Designing a minibinder against a WYL domain-containing protein

The surface this binder covered on the WYL domain-containing protein of Chitinimonas taiwanensis consisted of strands and their adjoining loops. It offered a hydrophobic patch of tryptophan, valine and leucine, some exposed backbone, and several charged side chains.

Target sequence: MPRIDVRRIALFGRYLEFDQVLQRITYREVWVLGVKITRCWHYDQVKELVYPKNIDRLEWIVFLFHDGKMLKLEARNFFISEVLELANEYMPNAPSRQVRSAIEVYQYDED

Starting binder, 65 residues: VFDDDLNDREFREADRSFREALRQAMAAMAKAGPGGRRVLAAMVRVDMRKYRRIARRYERRKRRQ

Predicted starting complex, target first:
Amino acid sequence: MPRIDVRRIALFGRYLEFDQVLQRITYREVWVLGVKITRCWHYDQVKELVYPKNIDRLEWIVFLFHDGKMLKLEARNFFISEVLELANEYMPNAPSRQVRSAIEVYQYDED
Amino acid sequence: VFDDDLNDREFREADRSFREALRQAMAAMAKAGPGGRRVLAAMVRVDMRKYRRIARRYERRKRRQ
């Protein structure tokens, strides 16, 4: 159970928020003119977390959703180790998969 | 980087934000000198390109429904 109901991390005009009360991830980015693009997902929409096998050099993390869409976060915009720690704290039941390279993100086991 | 497919609520919020940002940019260009106008216009072109991609994807998805 997370210690705080809502946790937000923000870097370089991008925001990621985990909300325990609403069971929701919010992603926001701010463009050059100040345009704000906000995306929200319920935790139940997350199929799995995908990230590199080498956890000492986490360059990216992907939130893969059940509809096949994804939210990809990269080390140039976020501290990926912090994102992973928060995801494990707020979404402890979300499955994860570690891969050797980003191209393997799209490898599914079909029903 | 995020997926460009916005749901209805997300698109309405993005559209509102884009219209406000564009209005403010136009107002700033009206007060700017020639160099400032060029910089602001370049910024408008960048965000317009991004917004048009999002809007096109949204409209395509709505037509399929």

The binder's two helices met the target's W31, V32, L33 and V35, while its acidic opening stretch lay against target R39 and K69. All structures and outcomes here came from a model's predictions of the interface, not from measurements. A script chose the swaps, and each mutant was compared with the best design so far, called the reference.

The first mutant, V1->Q in the binder's opening loop, left predicted affinity about the same. Valine had only brushed target R14, Y27, L71 and K72. Glutamine formed a backbone-to-backbone hydrogen bond with K72, but this brought no evident benefit, and valine stayed.

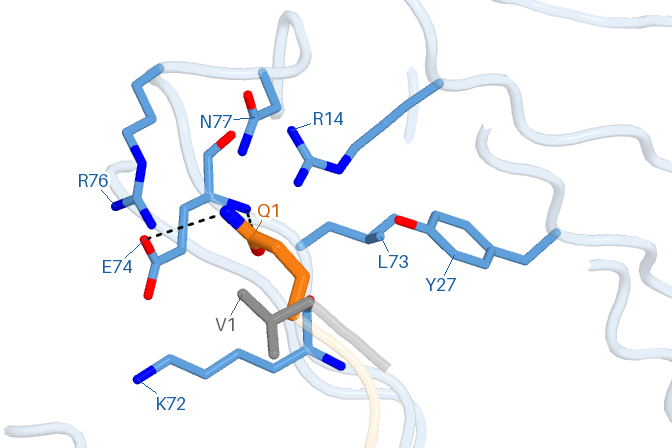
V1->Q near target R14, Y27 and K72, with the old side chain gray, the new one orange and target residues blue. Throughout, dashed lines are the polar contacts of just the one model drawn; only those that persist from model to model count as bonds in the text.

Pairing D5->E in that loop with E10->L in the first helix gave a predicted loss. D5 had formed a salt bridge with target K69, and E10 another with target R39. In a shifted pose, E5 found no lasting partner and L10 rested against target T38 and C40. Losing both charge pairs probably hurt.

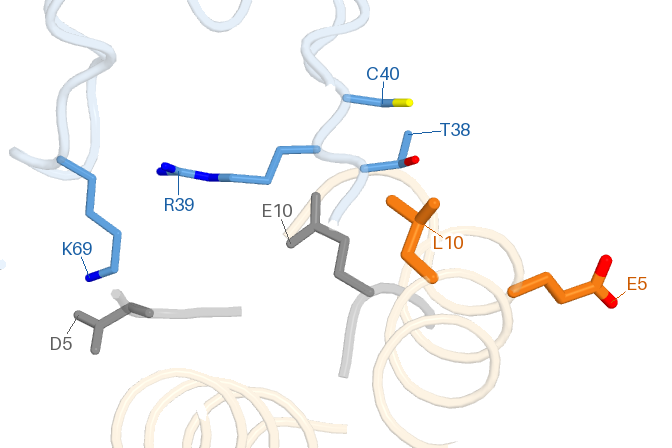
D5->E and E10->L beside target T38, R39, C40 and K69.

R9->P in the first helix and R61->F in the second were together predicted to be advantageous. R9 had grazed target C40, and R61 had no stable contact. The binder shifted, with proline making no regular contact and F61 lying against target D67 and K69. Either the new packing or proline's stiffening of the start of the helix could have helped. Both swaps entered the reference.

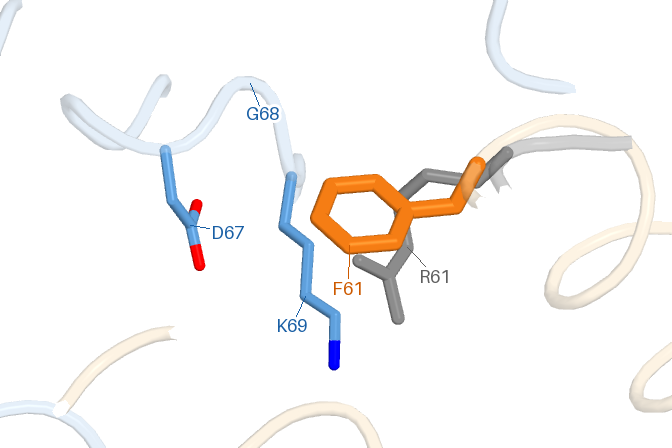
R61->F by target D67, G68 and K69, with the old binder overlaid on the new pose.

Predicted affinity fell sharply with E10->D. In the reference, this glutamate bridged to both R39 and K69 of the target. Aspartate hardly reached R39, and the binder moved, gaining contacts through F2 but losing helix packing on target L33 and I37. The charge was unchanged, so the shorter reach was the likely problem.

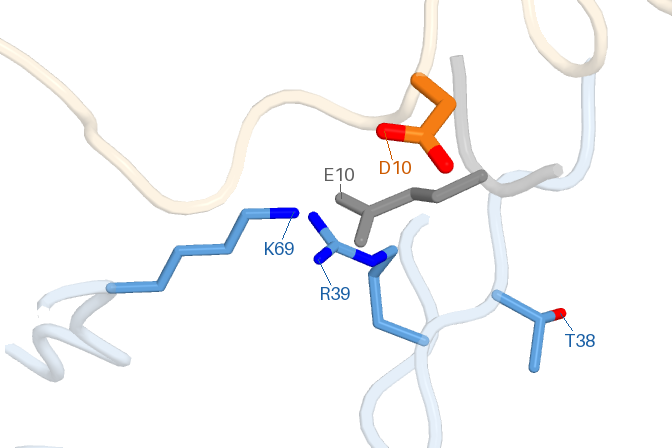
E10->D beside target R39 and K69.

Two second-helix swaps, D47->S and R60->E, brought a large predicted loss. D47 had nestled against target W31, V32 and L33, hydrogen bonding to the backbone of the latter two, while R60 skimmed target Q107 and D109. The model could not place the mutant reliably. Lost hydrogen bonds were a plausible cause, though a new acid near D109 may have contributed.

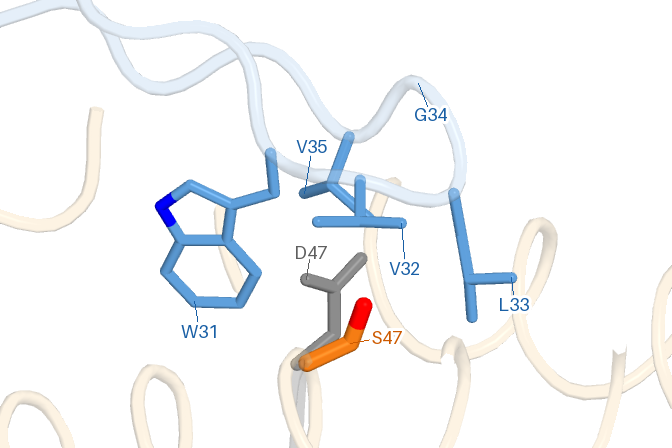
D47->S overlaid on the earlier pose, beside target W31, V32 and L33.

E10->P was predicted to be damaging. Proline still touched target R39 but could form neither of glutamate's salt bridges, and the displaced binder lost contacts with target L33 and I37. Like the aspartate result, this suggested that position 10 needed both charge and length.

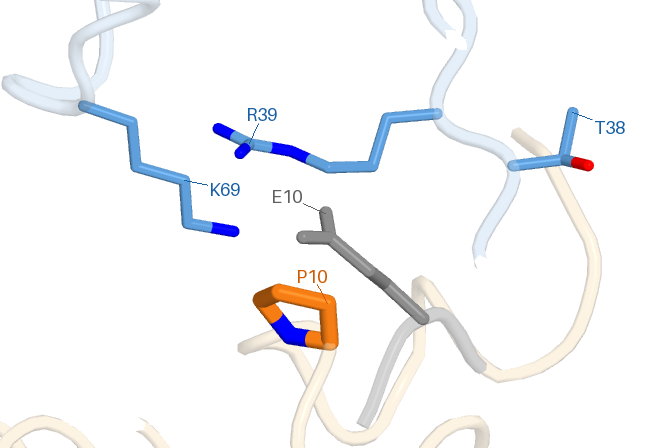
E10->P beside target T38, R39 and K69.

K50->S with F61->M, both in the second helix, was predicted to be tolerated, and the reference stood. Serine touched target W31 as lysine had, and methionine kept the contact with target K69, though not D67. Neither original side chain seemed essential, although a new salt bridge from binder R53 to target E29 may have masked a cost.

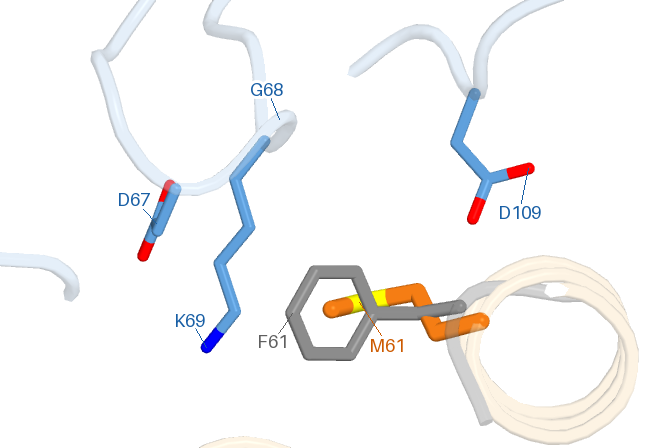
F61->M near target D67, G68 and K69.

The single swap Y51->I in the second helix caused a steep predicted loss. Both side chains lay against target W31, but with isoleucine the pose changed, parting binder A25 from target L33 and binder I54 from target I37. Tyrosine's broad ring may have seated the helices in a way that a smaller, branched side chain could not.

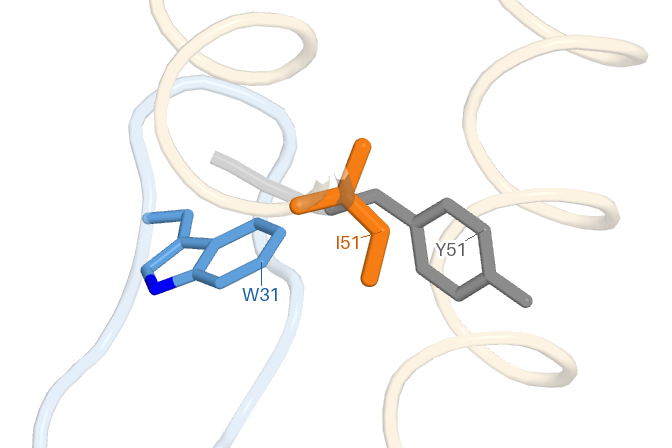
Y51->I against target W31.

With R56->V in the second helix and Q65->Y at the binder's tail, predicted affinity dropped a long way. R56 had no consistent partner and Q65 only brushed target D67, so the contacts did not explain why the mutant lacked a dependable pose. Valine's poor fit to helices was one possibility.

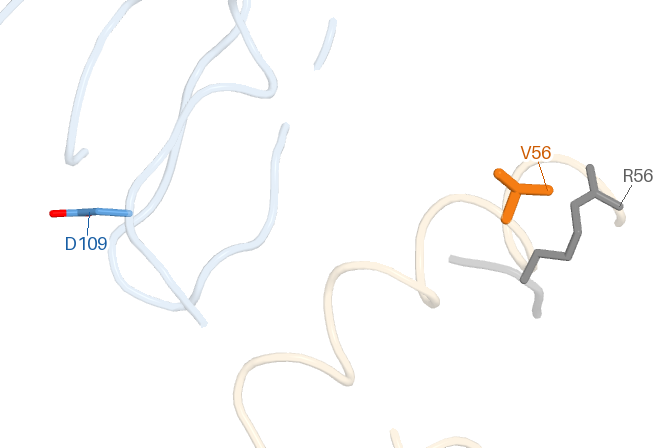
R56->V near target D109.

N7->D in the opening loop produced a predicted gain and was carried forward. Neither residue held a contact with the target, leaving no direct explanation. Extra negative charge may have suited the region around target R39 and K69 from a distance.

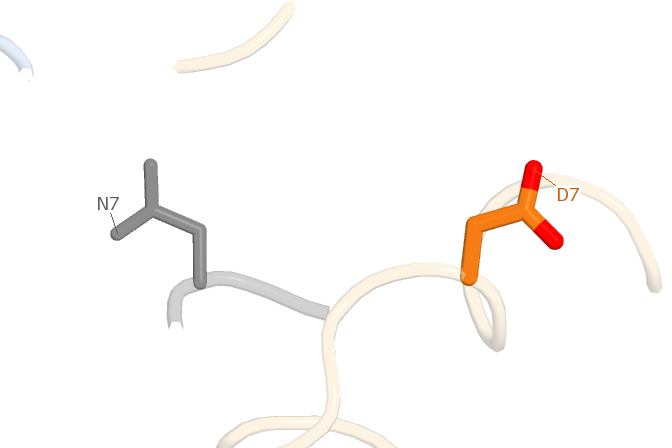
N7->D with the old binder overlaid on the new pose and no target residue close enough to draw.

Combining D4->Y in the loop with R64->E late in the second helix was predicted to be very damaging. Position 4 engaged the target neither before nor after, and position 64 traded glancing contacts with target G68 and M70 for one with Y108. Such small changes did not account for the result.

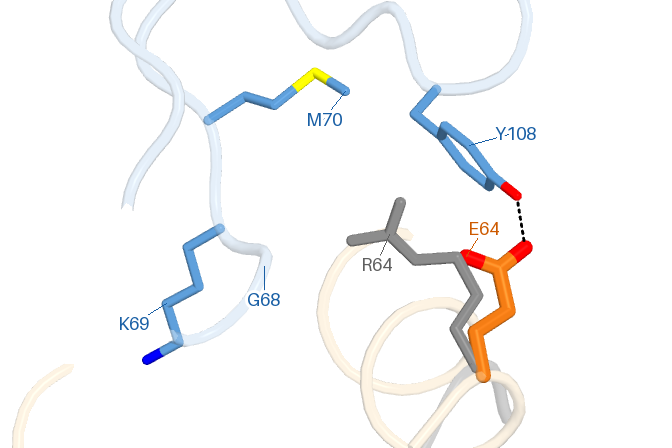
R64->E among target G68, M70 and Y108.

A14->Y in the first helix, together with R64->T, also gave a large predicted loss. A14 had sat just within reach of target I37, and R64 at the fringe of target G68 and M70. No trustworthy pose emerged. Tyrosine might have crowded the interface, or arginine might have mattered more than its contacts suggested.

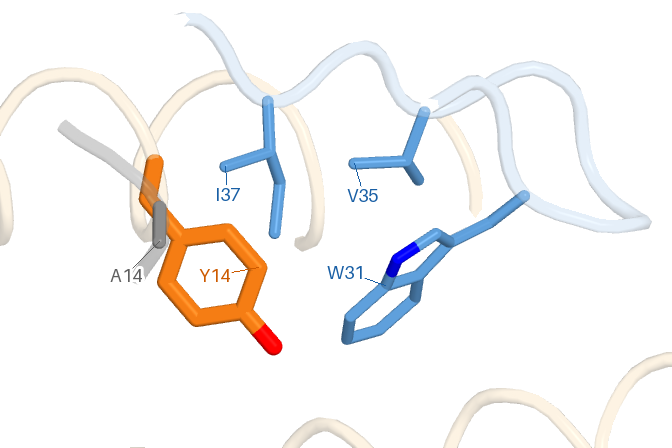
A14->Y near target W31, V35 and I37.

V1->Q was then tried on the updated reference, and predicted affinity fell. Valine had no regular partner here, while glutamine grazed target Y106. As the binder shifted, D7 replaced D8 in pairing with target K69, and F18 left target W31. A swap that had been neutral earlier thus seemed to depend on the surrounding sequence.

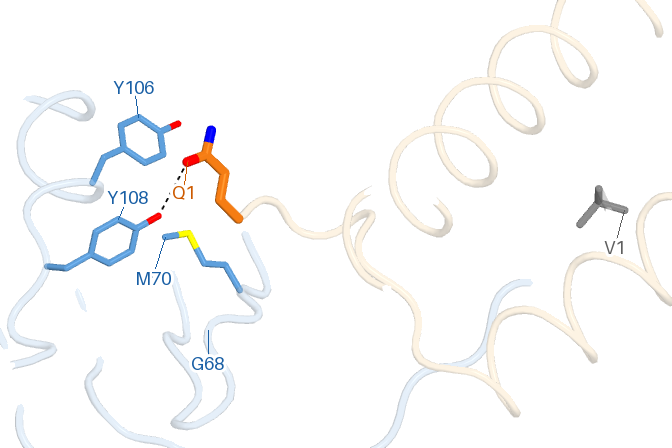
V1->Q near target Y106 and Y108, with the old binder overlaid on the new pose.

D4->Y with A14->L made little difference to predicted affinity and was not kept. Where aspartate had been idle, Y4 met target Y27, E29, I37 and L71 and hydrogen bonded to E29 and W31. L14 reached target W31 and I37 more fully than alanine could. However, the altered pose broke the salt bridges from binder D8 and E10 to target K69, perhaps cancelling the benefit.

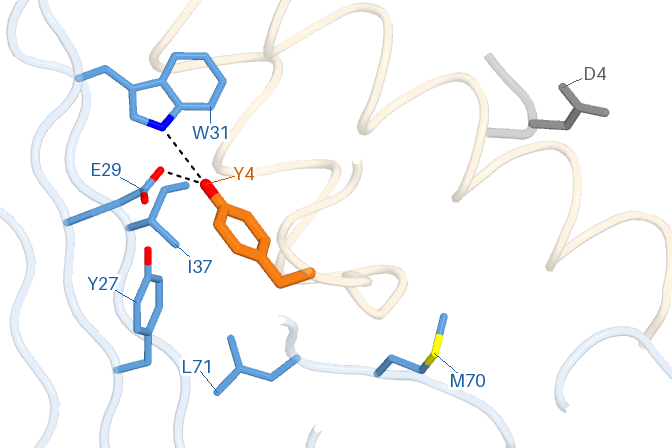
D4->Y among target Y27, E29, W31 and I37, with the old binder overlaid on the new pose.

A heavy predicted loss followed D47->E and R57->Q in the second helix. D47 had held the backbone of target V32 and L33, and R57 had paired with target E110, despite lying near the like-charged target R39. The mutant's placement was uncertain. Glutamate may have been too long for the backbone site, but the removed arginine could share the blame.

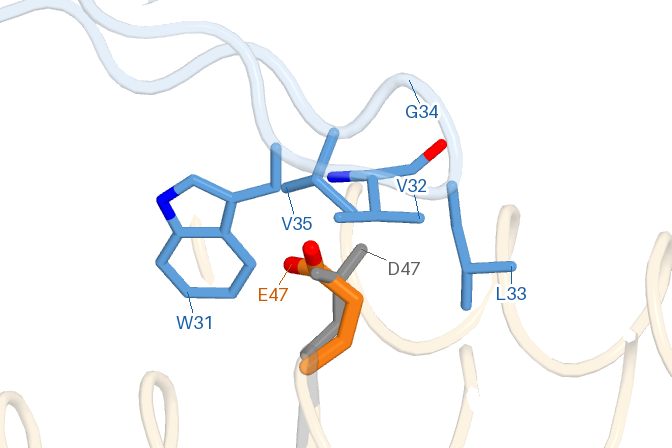
D47->E overlaid on the earlier pose, beside target W31, V32 and L33.

F18->Y in the first helix plus M43->D in the second was predicted to be severely damaging. F18 had covered target W31 and V35, and M43 target V32 and L33. The model found no convincing arrangement for the mutant. Both swaps put polar groups against a hydrophobic surface, and burying aspartate's charge would be especially costly.

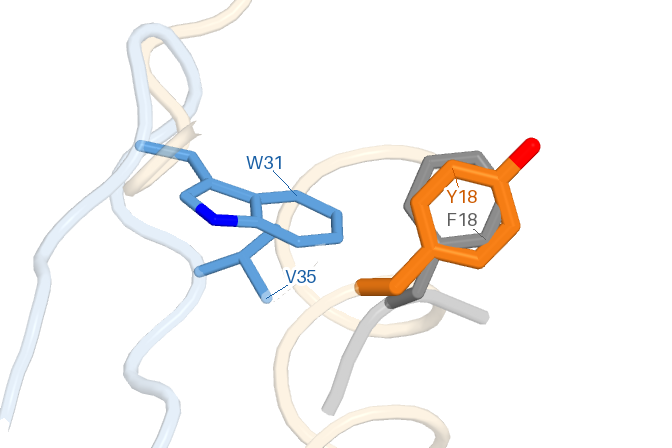
F18->Y overlaid on the earlier pose, beside target W31 and V35.

Predicted affinity rose with F18->M and the second-helix swap A55->K, and both were kept. Methionine retained phenylalanine's contact with target V35 but not W31, while position 55 had no steady partner in either form. The contacts left the gain unexplained, though a flexible methionine or a solvent-friendly lysine might have helped.

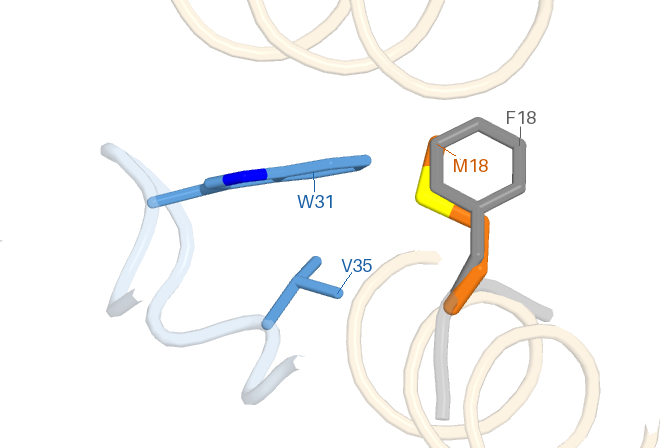
F18->M beside target W31 and V35.

That mutant was the best design overall, a large predicted gain over the start with a confidently modelled interface. It carried N7->D, R9->P, F18->M, A55->K and R61->F.

Final binder: VFDDDLDDPEFREADRSMREALRQAMAAMAKAGPGGRRVLAAMVRVDMRKYRRIKRRYERFKRRQ

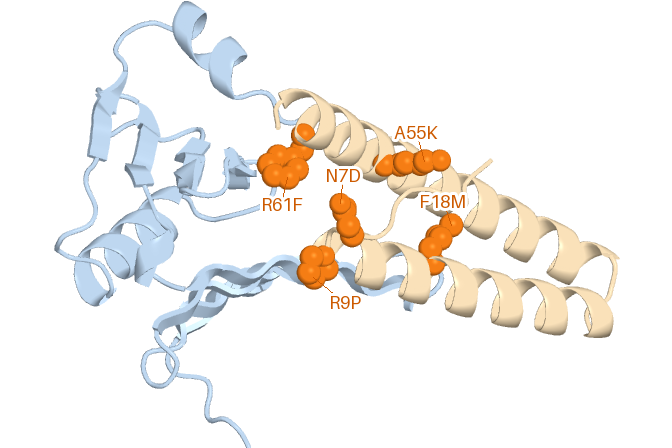
The final complex, with the target pale blue, the binder pale orange and the changed side chains as orange spheres.

Against this target, the predictions favored covering the W31, V32, L33 and V35 patch with mostly nonpolar side chains: binder M18, A25, M43, V44 and I54, plus an aromatic Y51. They also favored a short acid at 47 to meet the target's backbone, although that position was only changed alongside others. Next to the patch, they preferred a full-length glutamate at 10 to reach target R39 and K69, with acids at 7 and 8. In the final model, binder R53 and R57 paired with target D111 and E110, and a large hydrophobic residue at 61 lay against target K69.

The clearest things to avoid were shortening or neutralizing E10 and trading the Y51 ring for isoleucine. Paired swaps also cautioned against replacing D47 or R64 and against putting a charge at 43. New contacts brought no predicted gain when they came at the expense of E10's salt bridges.